# Side-chain swaps in a minibinder against a CopG family protein

Our target is a bacterial ribbon-helix-helix protein of the CopG family.

Target sequence: MTRSTKAERAQQLNAARGLLQRHVALPEAVQRLSREFDLSERQAYRYLEEASQLDRPVEVTEPTVPITLKLPPSTVERLRKYARSSGLTIGAIVTGALNAFLGALKKHG

Starting binder: HNEEYLEELTLELPKEKIEQLSEEEFEAFPELIQVFLEKAEGKSPDNFEEDAELYADETVERYMKRKAAENQ

Structure prediction before any mutation:
């Protein structure tokens, strides 16, 4: 089973939330969500249930590109260790760091 | 012949965010990664996003000071 990316999950949850806000009946909402995102009916239902608990839309992640970073070997080793202990992918860790870096640059710029 | 050996790590990163970085800022971004990993050692990863934000302010201050000194 392939795990959804953060962007795919956010899009699916926002679509589910939109169906609930428009008061689409649950059987029809499940069918629409399943067809749109190629989900099983059980997964579509789970997204609708999760979306019903949201107060706000989930932010959709931007498209990505391959970027090569040059890091000291000790830093790469620590990054791999942190990924293993956290359950996060290395890409997710670095993306989170990138978001924080940009935010800090804007505050200090 | 250089004393610093660097590993290359290719990752899928958000395009528009990478494009917001200047060349100098992009070269400094690995420093944030290093600072975060040093400070996060032994800490719960459940607070990853909050910890990243906390350490980013410190890292940017160091980067700005170093950049000013290097560019004299």
């Amino acid at each position: 089973m392939t795990r959804s990316t953060k962007a795919e999950r956010a899009q699916q949850l926002n679509a589910a939330r939109g169906l609930l806000q428009r008061h689409v009946a649950l059987p029809e909402a499940v069918q629409r969500l399943s067809r749109e995102f190629d989900l099983s009916e059980r997964q579509a239902y789970r997204y609708l249930e999760e979306a019903s608990q949201l107060d706000r839309p989930v932010e959709v992640t931007e498209p990505t590109v391959p970027i090569t970073l040059k890091l000291p070997p000790s830093t790469v080793e620590r990054l791999r260790k942190y990924a293993r202990s956290s359950g996060l992918t290395i890409g997710a860790i670095v993306t989170g760091a990138l978001n924080a870096f940009l935010g800090a640059l804007k505050k200090h710029g | 012949h250089n004393e610093e050996y660097l590993e290359e790590l290719t990752l899928e990163l958000p395009k528009e965010k990478i494009e917001q970085l200047s060349e100098e800022e992009f070269e400094a971004f690995p420093e944030l990664i290093q600072v975060f990993l040093e400070k996060a050692e032994g800490k719960s990863p459940d607070n990853f996003e909050e910890d990243a934000e906390l350490y980013a302010d410190e890292t940017v201050e160091r980067y700005m000071k170093r950049k000013a000194a290097e560019n004299q």

Every structure and outcome here comes from prediction, and none is a laboratory measurement.

## 1. Positions 4 and 61

We begin with two swaps in the binder, E to F at position 4 and E to K at position 61. E4 has no steady target contact, while E61 rests against the target's H108.

Predicted binding is stronger, so this mutant becomes the reference, our best design so far. F4 finds no steady partner and K61 still meets H108, leaving the gain unexplained.

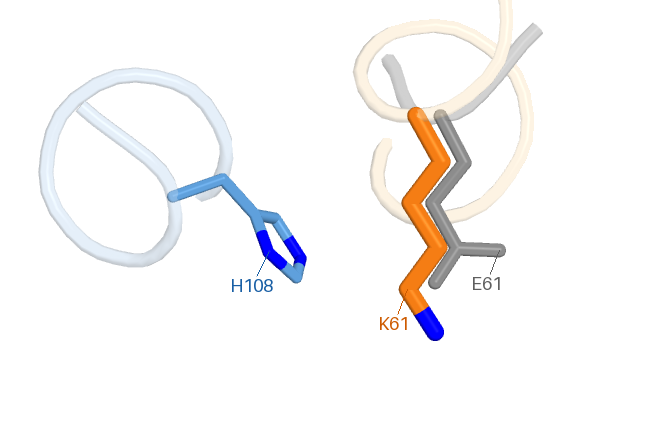
E to K at position 61 beside target H108, with the old side chain gray, the new one orange and the target blue. Only one of the repeated predictions is pictured each time, with dashes for its possible hydrogen bonds; only those that persist from model to model count as bonds in the text.

## 2. Positions 7, 48 and 52

Next come E to G at position 7, F to M at position 48 and A to G at position 52. On the target, E7 hydrogen-bonds backbone to backbone with L71, touches V76 and salt-bridges R80. F48 nestles against Y82, L88, I93 and G96, and A52 grazes G96 and A100.

The mutant has weaker predicted binding. G7 retains only the backbone bond, M48 reaches only Y82, and G52 grazes A100. Lost packing may be responsible, but the swaps cannot be separated here.

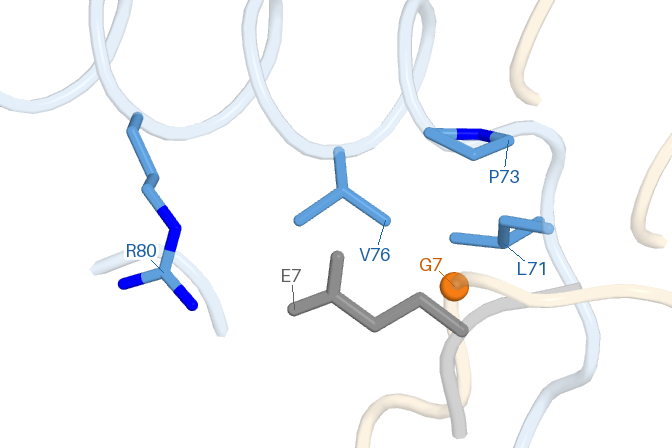
E to G at position 7, with target L71, P73, V76 and R80.

## 3. Position 7

Now we try E to I at position 7, the strand residue that meets target L71, V76 and R80.

Predicted binding holds steady, and the reference stays. I7 keeps the backbone bond and touches target P73 and V76. The salt bridge seems dispensable, or else nonpolar contact replaces it.

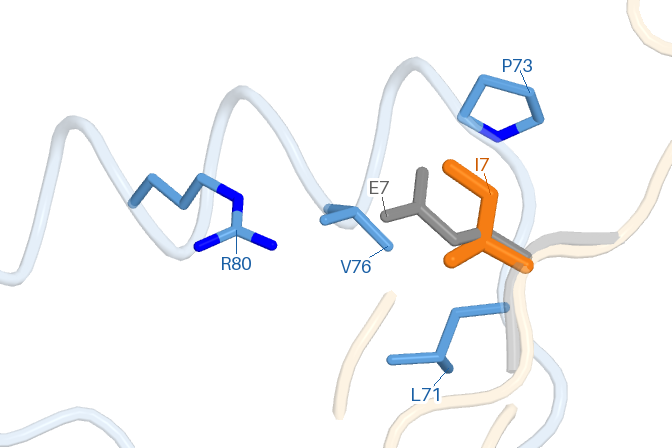
E to I at position 7, with target L71, P73, V76 and R80.

## 4. Position 48

Take F to L at position 48, where the binder's third helix presents a ring to target Y82, L88, I93 and G96.

This time predicted binding is weaker. L48 touches only Y82, which loses contact with binder F36 and P45. Leucine is hydrophobic, but probably too short to span this patch.

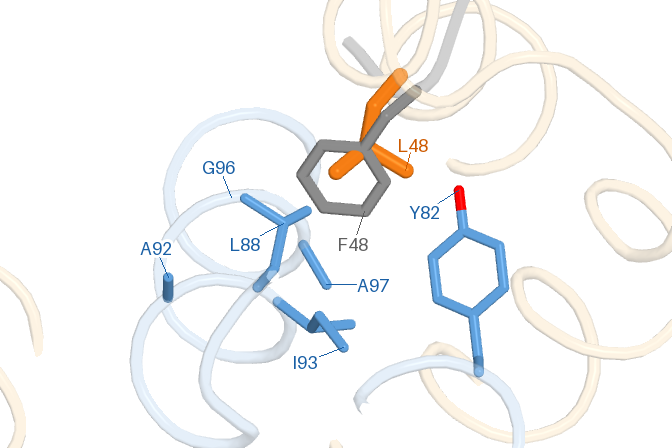
F to L at position 48, with target Y82, L88, I93, G96 and neighbors.

## 5. Positions 18, 29 and 60

Here we combine I to M at position 18, F to M at position 29 and V to Q at position 60. I18 contacts target I67 and L98; F29 covers L69, V94, A97, L98 and F101; V60 meets F101, A104, L105 and H108.

Weaker predicted binding follows. M18 keeps only I67, and M29 only L69. Q60 hydrogen-bonds to H108 but leaves F101 and A104. Together, they probably surrender too much hydrophobic packing.

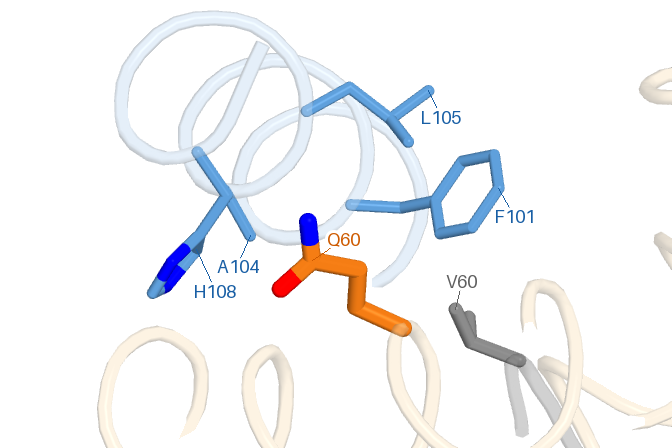
V to Q at position 60, with target F101, A104, L105 and H108.

## 6. Position 32

Consider L to F at position 32, where the binder's second helix lies against target A97 and F101.

With stronger predicted binding, this mutant becomes the reference. F32 has the same partners, so its broader ring may simply fit them more snugly.

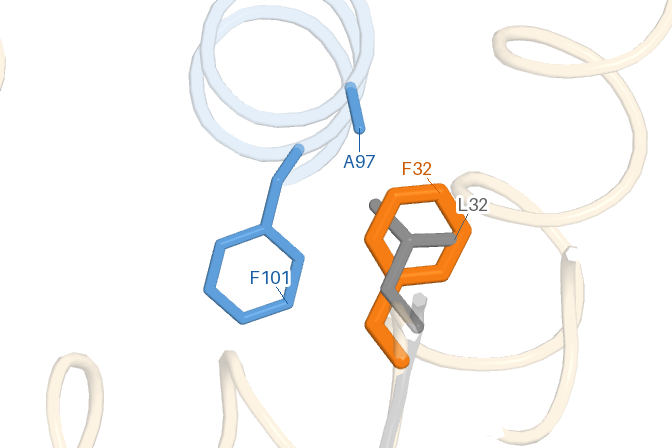
L to F at position 32, with target A97 and F101.

## 7. Position 12

Back on the strand, we make E to P at position 12. E12 hydrogen-bonds to target T64 and touches P66.

Predicted binding is about the same, so we keep the reference. P12 merely brushes target T64, V65 and T95, suggesting that the glutamate's contacts add little.

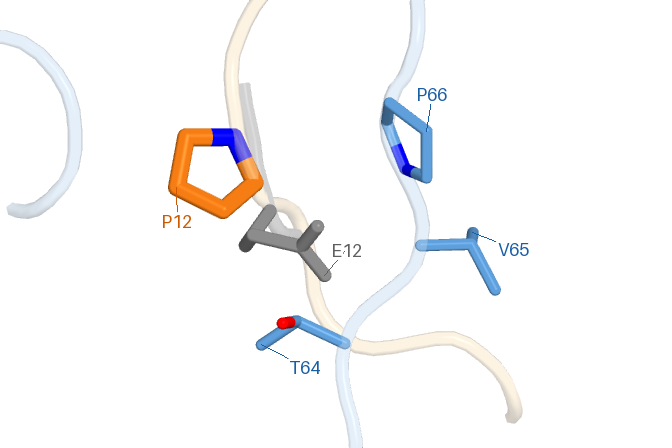
E to P at position 12, with target T64, V65 and P66.

## 8. Position 7

The swap is E to S at position 7, whose side chain reaches target V76 and R80.

We see little change in predicted binding and do not carry it forward. S7 retains just the backbone bond to target L71, which is apparently enough here.

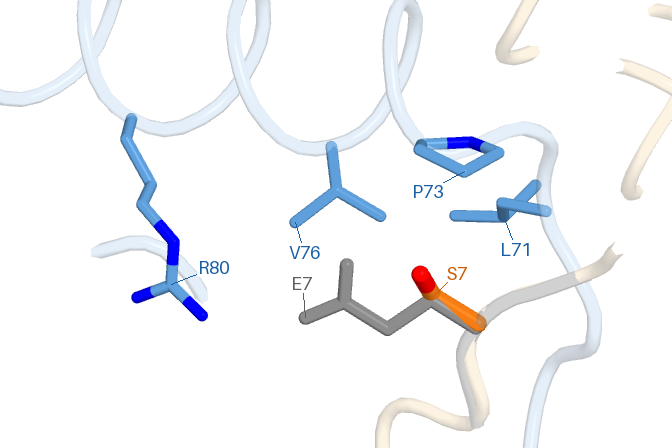
E to S at position 7, with target L71, P73, V76 and R80.

## 9. Positions 7, 8 and 15

This mutant carries E to F at position 7, E to M at position 8 and K to N at position 15. E7 has its familiar partners, and E8 touches target T68 and K70. K15 bonds to the backbone of target P63 and touches T64 and V65.

The reference stands, with predicted binding essentially unchanged. F7 loses R80, N15 loses T64, and M8 keeps its partners. The backbone bonds survive, which may explain the tolerance.

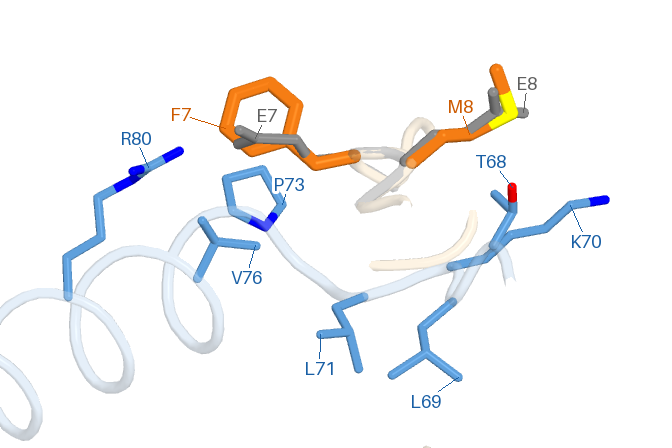
E to F at position 7 and E to M at position 8, with target T68 through L71, P73, V76 and R80.

## 10. Positions 5, 30 and 64

Now come Y to E at position 5, P to E at position 30 and M to L at position 64. Y5 skims target P72 and P73, P30 skims L69 through L71, and M64 touches L105 and H108.

Predicted binding comes out stronger, giving us a new reference. E5 remains peripheral and L64 keeps only H108. E30 settles against L71 and hydrogen-bonds to the backbone of K70, as proline's side chain cannot. That is a plausible contributor, though it is not tested alone.

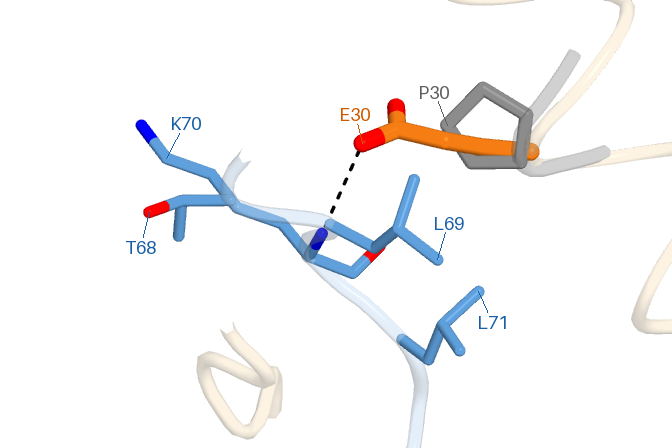
P to E at position 30, with target T68 through L71.

## 11. Position 48

We try F to H at position 48, on the target patch of Y82, L88, I93 and G96.

The result is weaker predicted binding. H48 holds Y82 and L88 but misses the others. A smaller, more polar ring likely covers this hydrophobic surface less well.

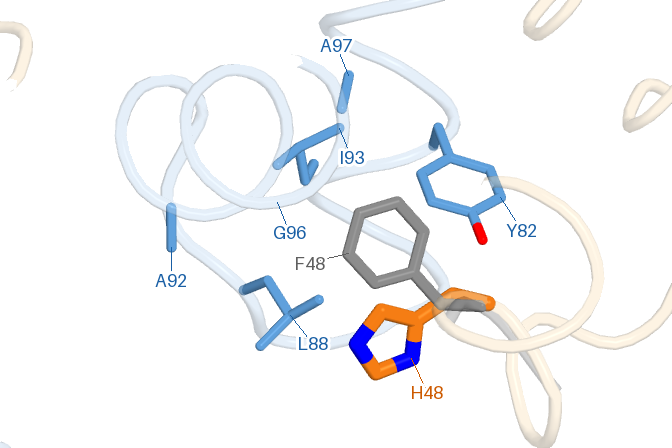
F to H at position 48, with target Y82, L88, I93, G96 and neighbors.

## 12. Position 15

Next is K to V at position 15. K15 touches target V65 and bonds backbone to backbone with P63.

Predicted binding hardly moves, and the reference remains. V15 preserves the bond and lies along target P63 through V65, so the positive charge appears unnecessary.

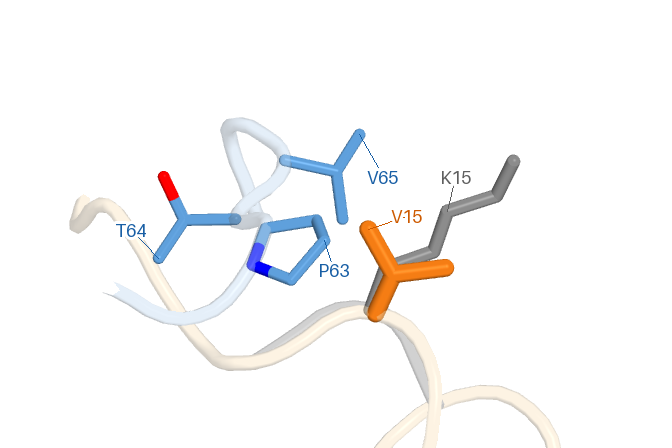
K to V at position 15, with target P63, T64 and V65.

## 13. Position 8

With E to D at position 8, we shorten a side chain that touches target T68.

Predicted binding stays level, so the swap is set aside. D8 keeps T68 and adds a salt bridge to target K70. Competition from water may limit that bridge's value.

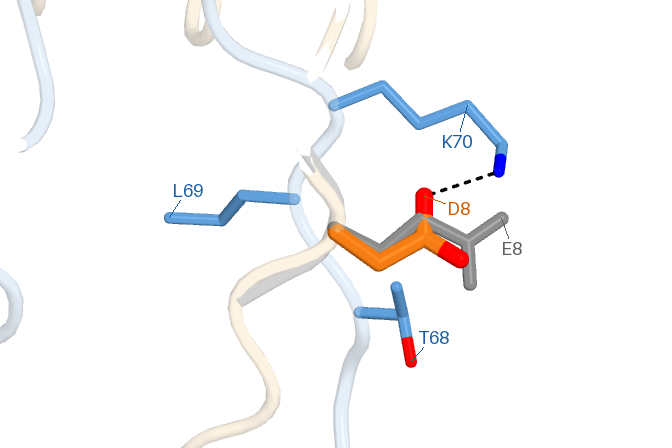
E to D at position 8, with target T68, L69 and K70.

## 14. Positions 5, 30 and 32

We restore starting residues: E to Y at position 5, E to P at position 30 and F to L at position 32. E5 skims target L71 through P73, E30 engages K70 and L71, and F32 meets A97 and F101.

Predicted binding is much weaker. Y5 stays peripheral, P30 loses the hydrogen bond, and L32 offers the same partners less surface. This fits the earlier gains without telling us each swap's share.

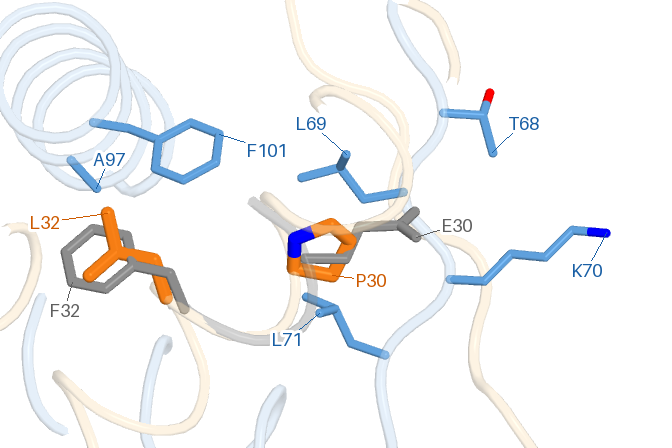
E to P at position 30 and F to L at position 32, with target T68 through L71, A97 and F101.

## 15. Positions 13 and 29

Here are L to M at position 13 and F to K at position 29. L13 bonds to the backbone of target V65 and touches I67 and V94. F29 covers target V94, A97, L98 and F101.

This mutant's predicted binding is far weaker. M13 keeps its contacts and adds T95 and L98, while K29 shifts to I67 and L69. Replacing a ring with a charge amid hydrophobic residues is the likelier cause, though neither swap is isolated.

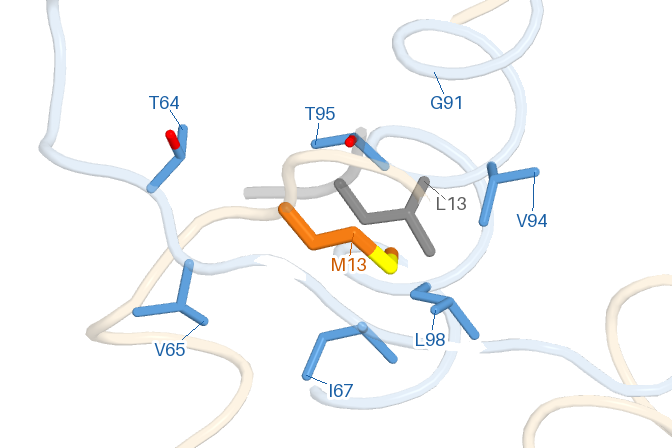
L to M at position 13, with target V65, I67, V94, T95, L98 and neighbors.

## 16. Positions 52 and 64

We pair A to V at position 52 with L to R at position 64. A52 grazes target A100, and L64 touches H108.

The two designs are comparable in predicted binding, so the reference stays. V52 presses against target A97 and A100, and R64 hydrogen-bonds to the backbone of L105 and H108. Why these additions bring no gain is unclear.

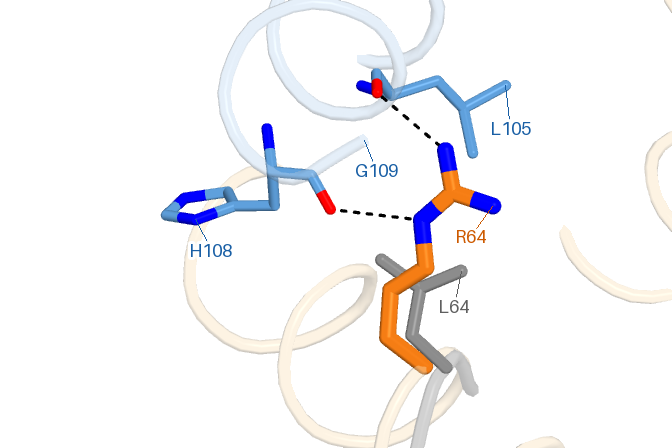
L to R at position 64, with target L105, H108 and G109.

## 17. Positions 45, 53 and 60

Consider P to A at position 45, E to Q at position 53 and V to L at position 60. P45 contacts target Y82, S85 and S86; E53 grazes A100; V60 meets F101, A104, L105 and H108.

Predicted binding is weaker. A45 loses S85, L60 loses H108, and Q53 still grazes A100. Binder F36 also leaves Y82, so several small packing losses may add up.

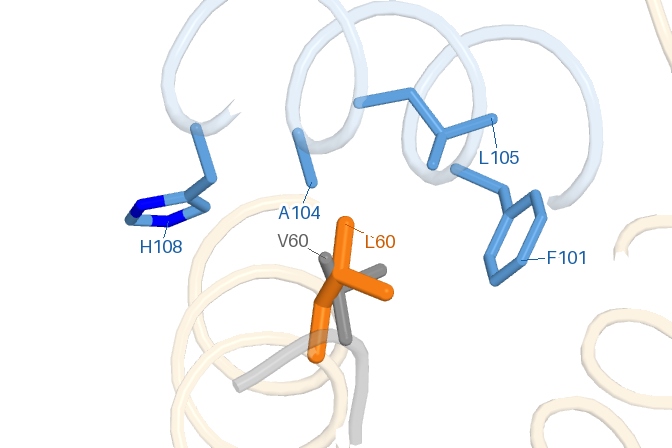
V to L at position 60, with target F101, A104, L105 and H108.

## What this target wants

Our best design is mutant 10, with far stronger predicted binding than the start and a confidently modelled interface. It carries the new residues F4, E5, E30, F32, K61 and L64.

Final binder: HNEFELEELTLELPKEKIEQLSEEEFEAFEEFIQVFLEKAEGKSPDNFEEDAELYADETVKRYLKRKAAENQ

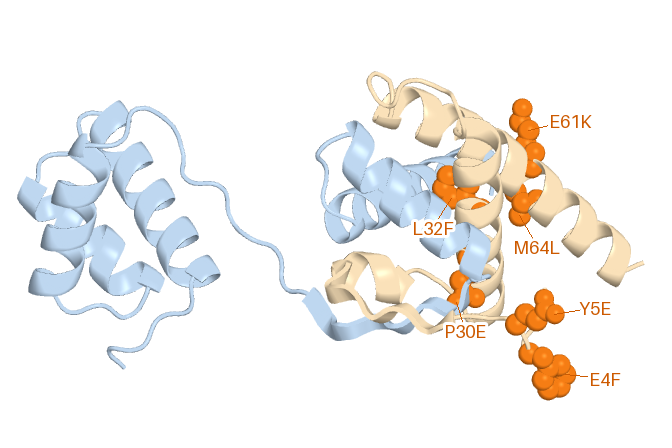
The final complex, with the target pale blue, the binder pale orange and the changed side chains as orange spheres.

The predictions favor a binder whose residues 7 through 15 pair with the target's strand through backbone hydrogen bonds. Side chains at binder positions 7, 8, 12 and 15 tolerate variety, and the salt bridges at 7 and 8 seem optional.

The clearest preferences are for phenylalanine at binder position 48, against target Y82, L88 and I93, and at 32, against A97 and F101. On evidence from combined swaps, the predictions also favor F29 on the target's hydrophobic helix face, E30 reaching the backbone of target K70, and keeping binder I18, P45 and V60. They argue against smaller or more polar side chains at 48, a charge at 29, and trading hydrophobic packing for an extra polar contact.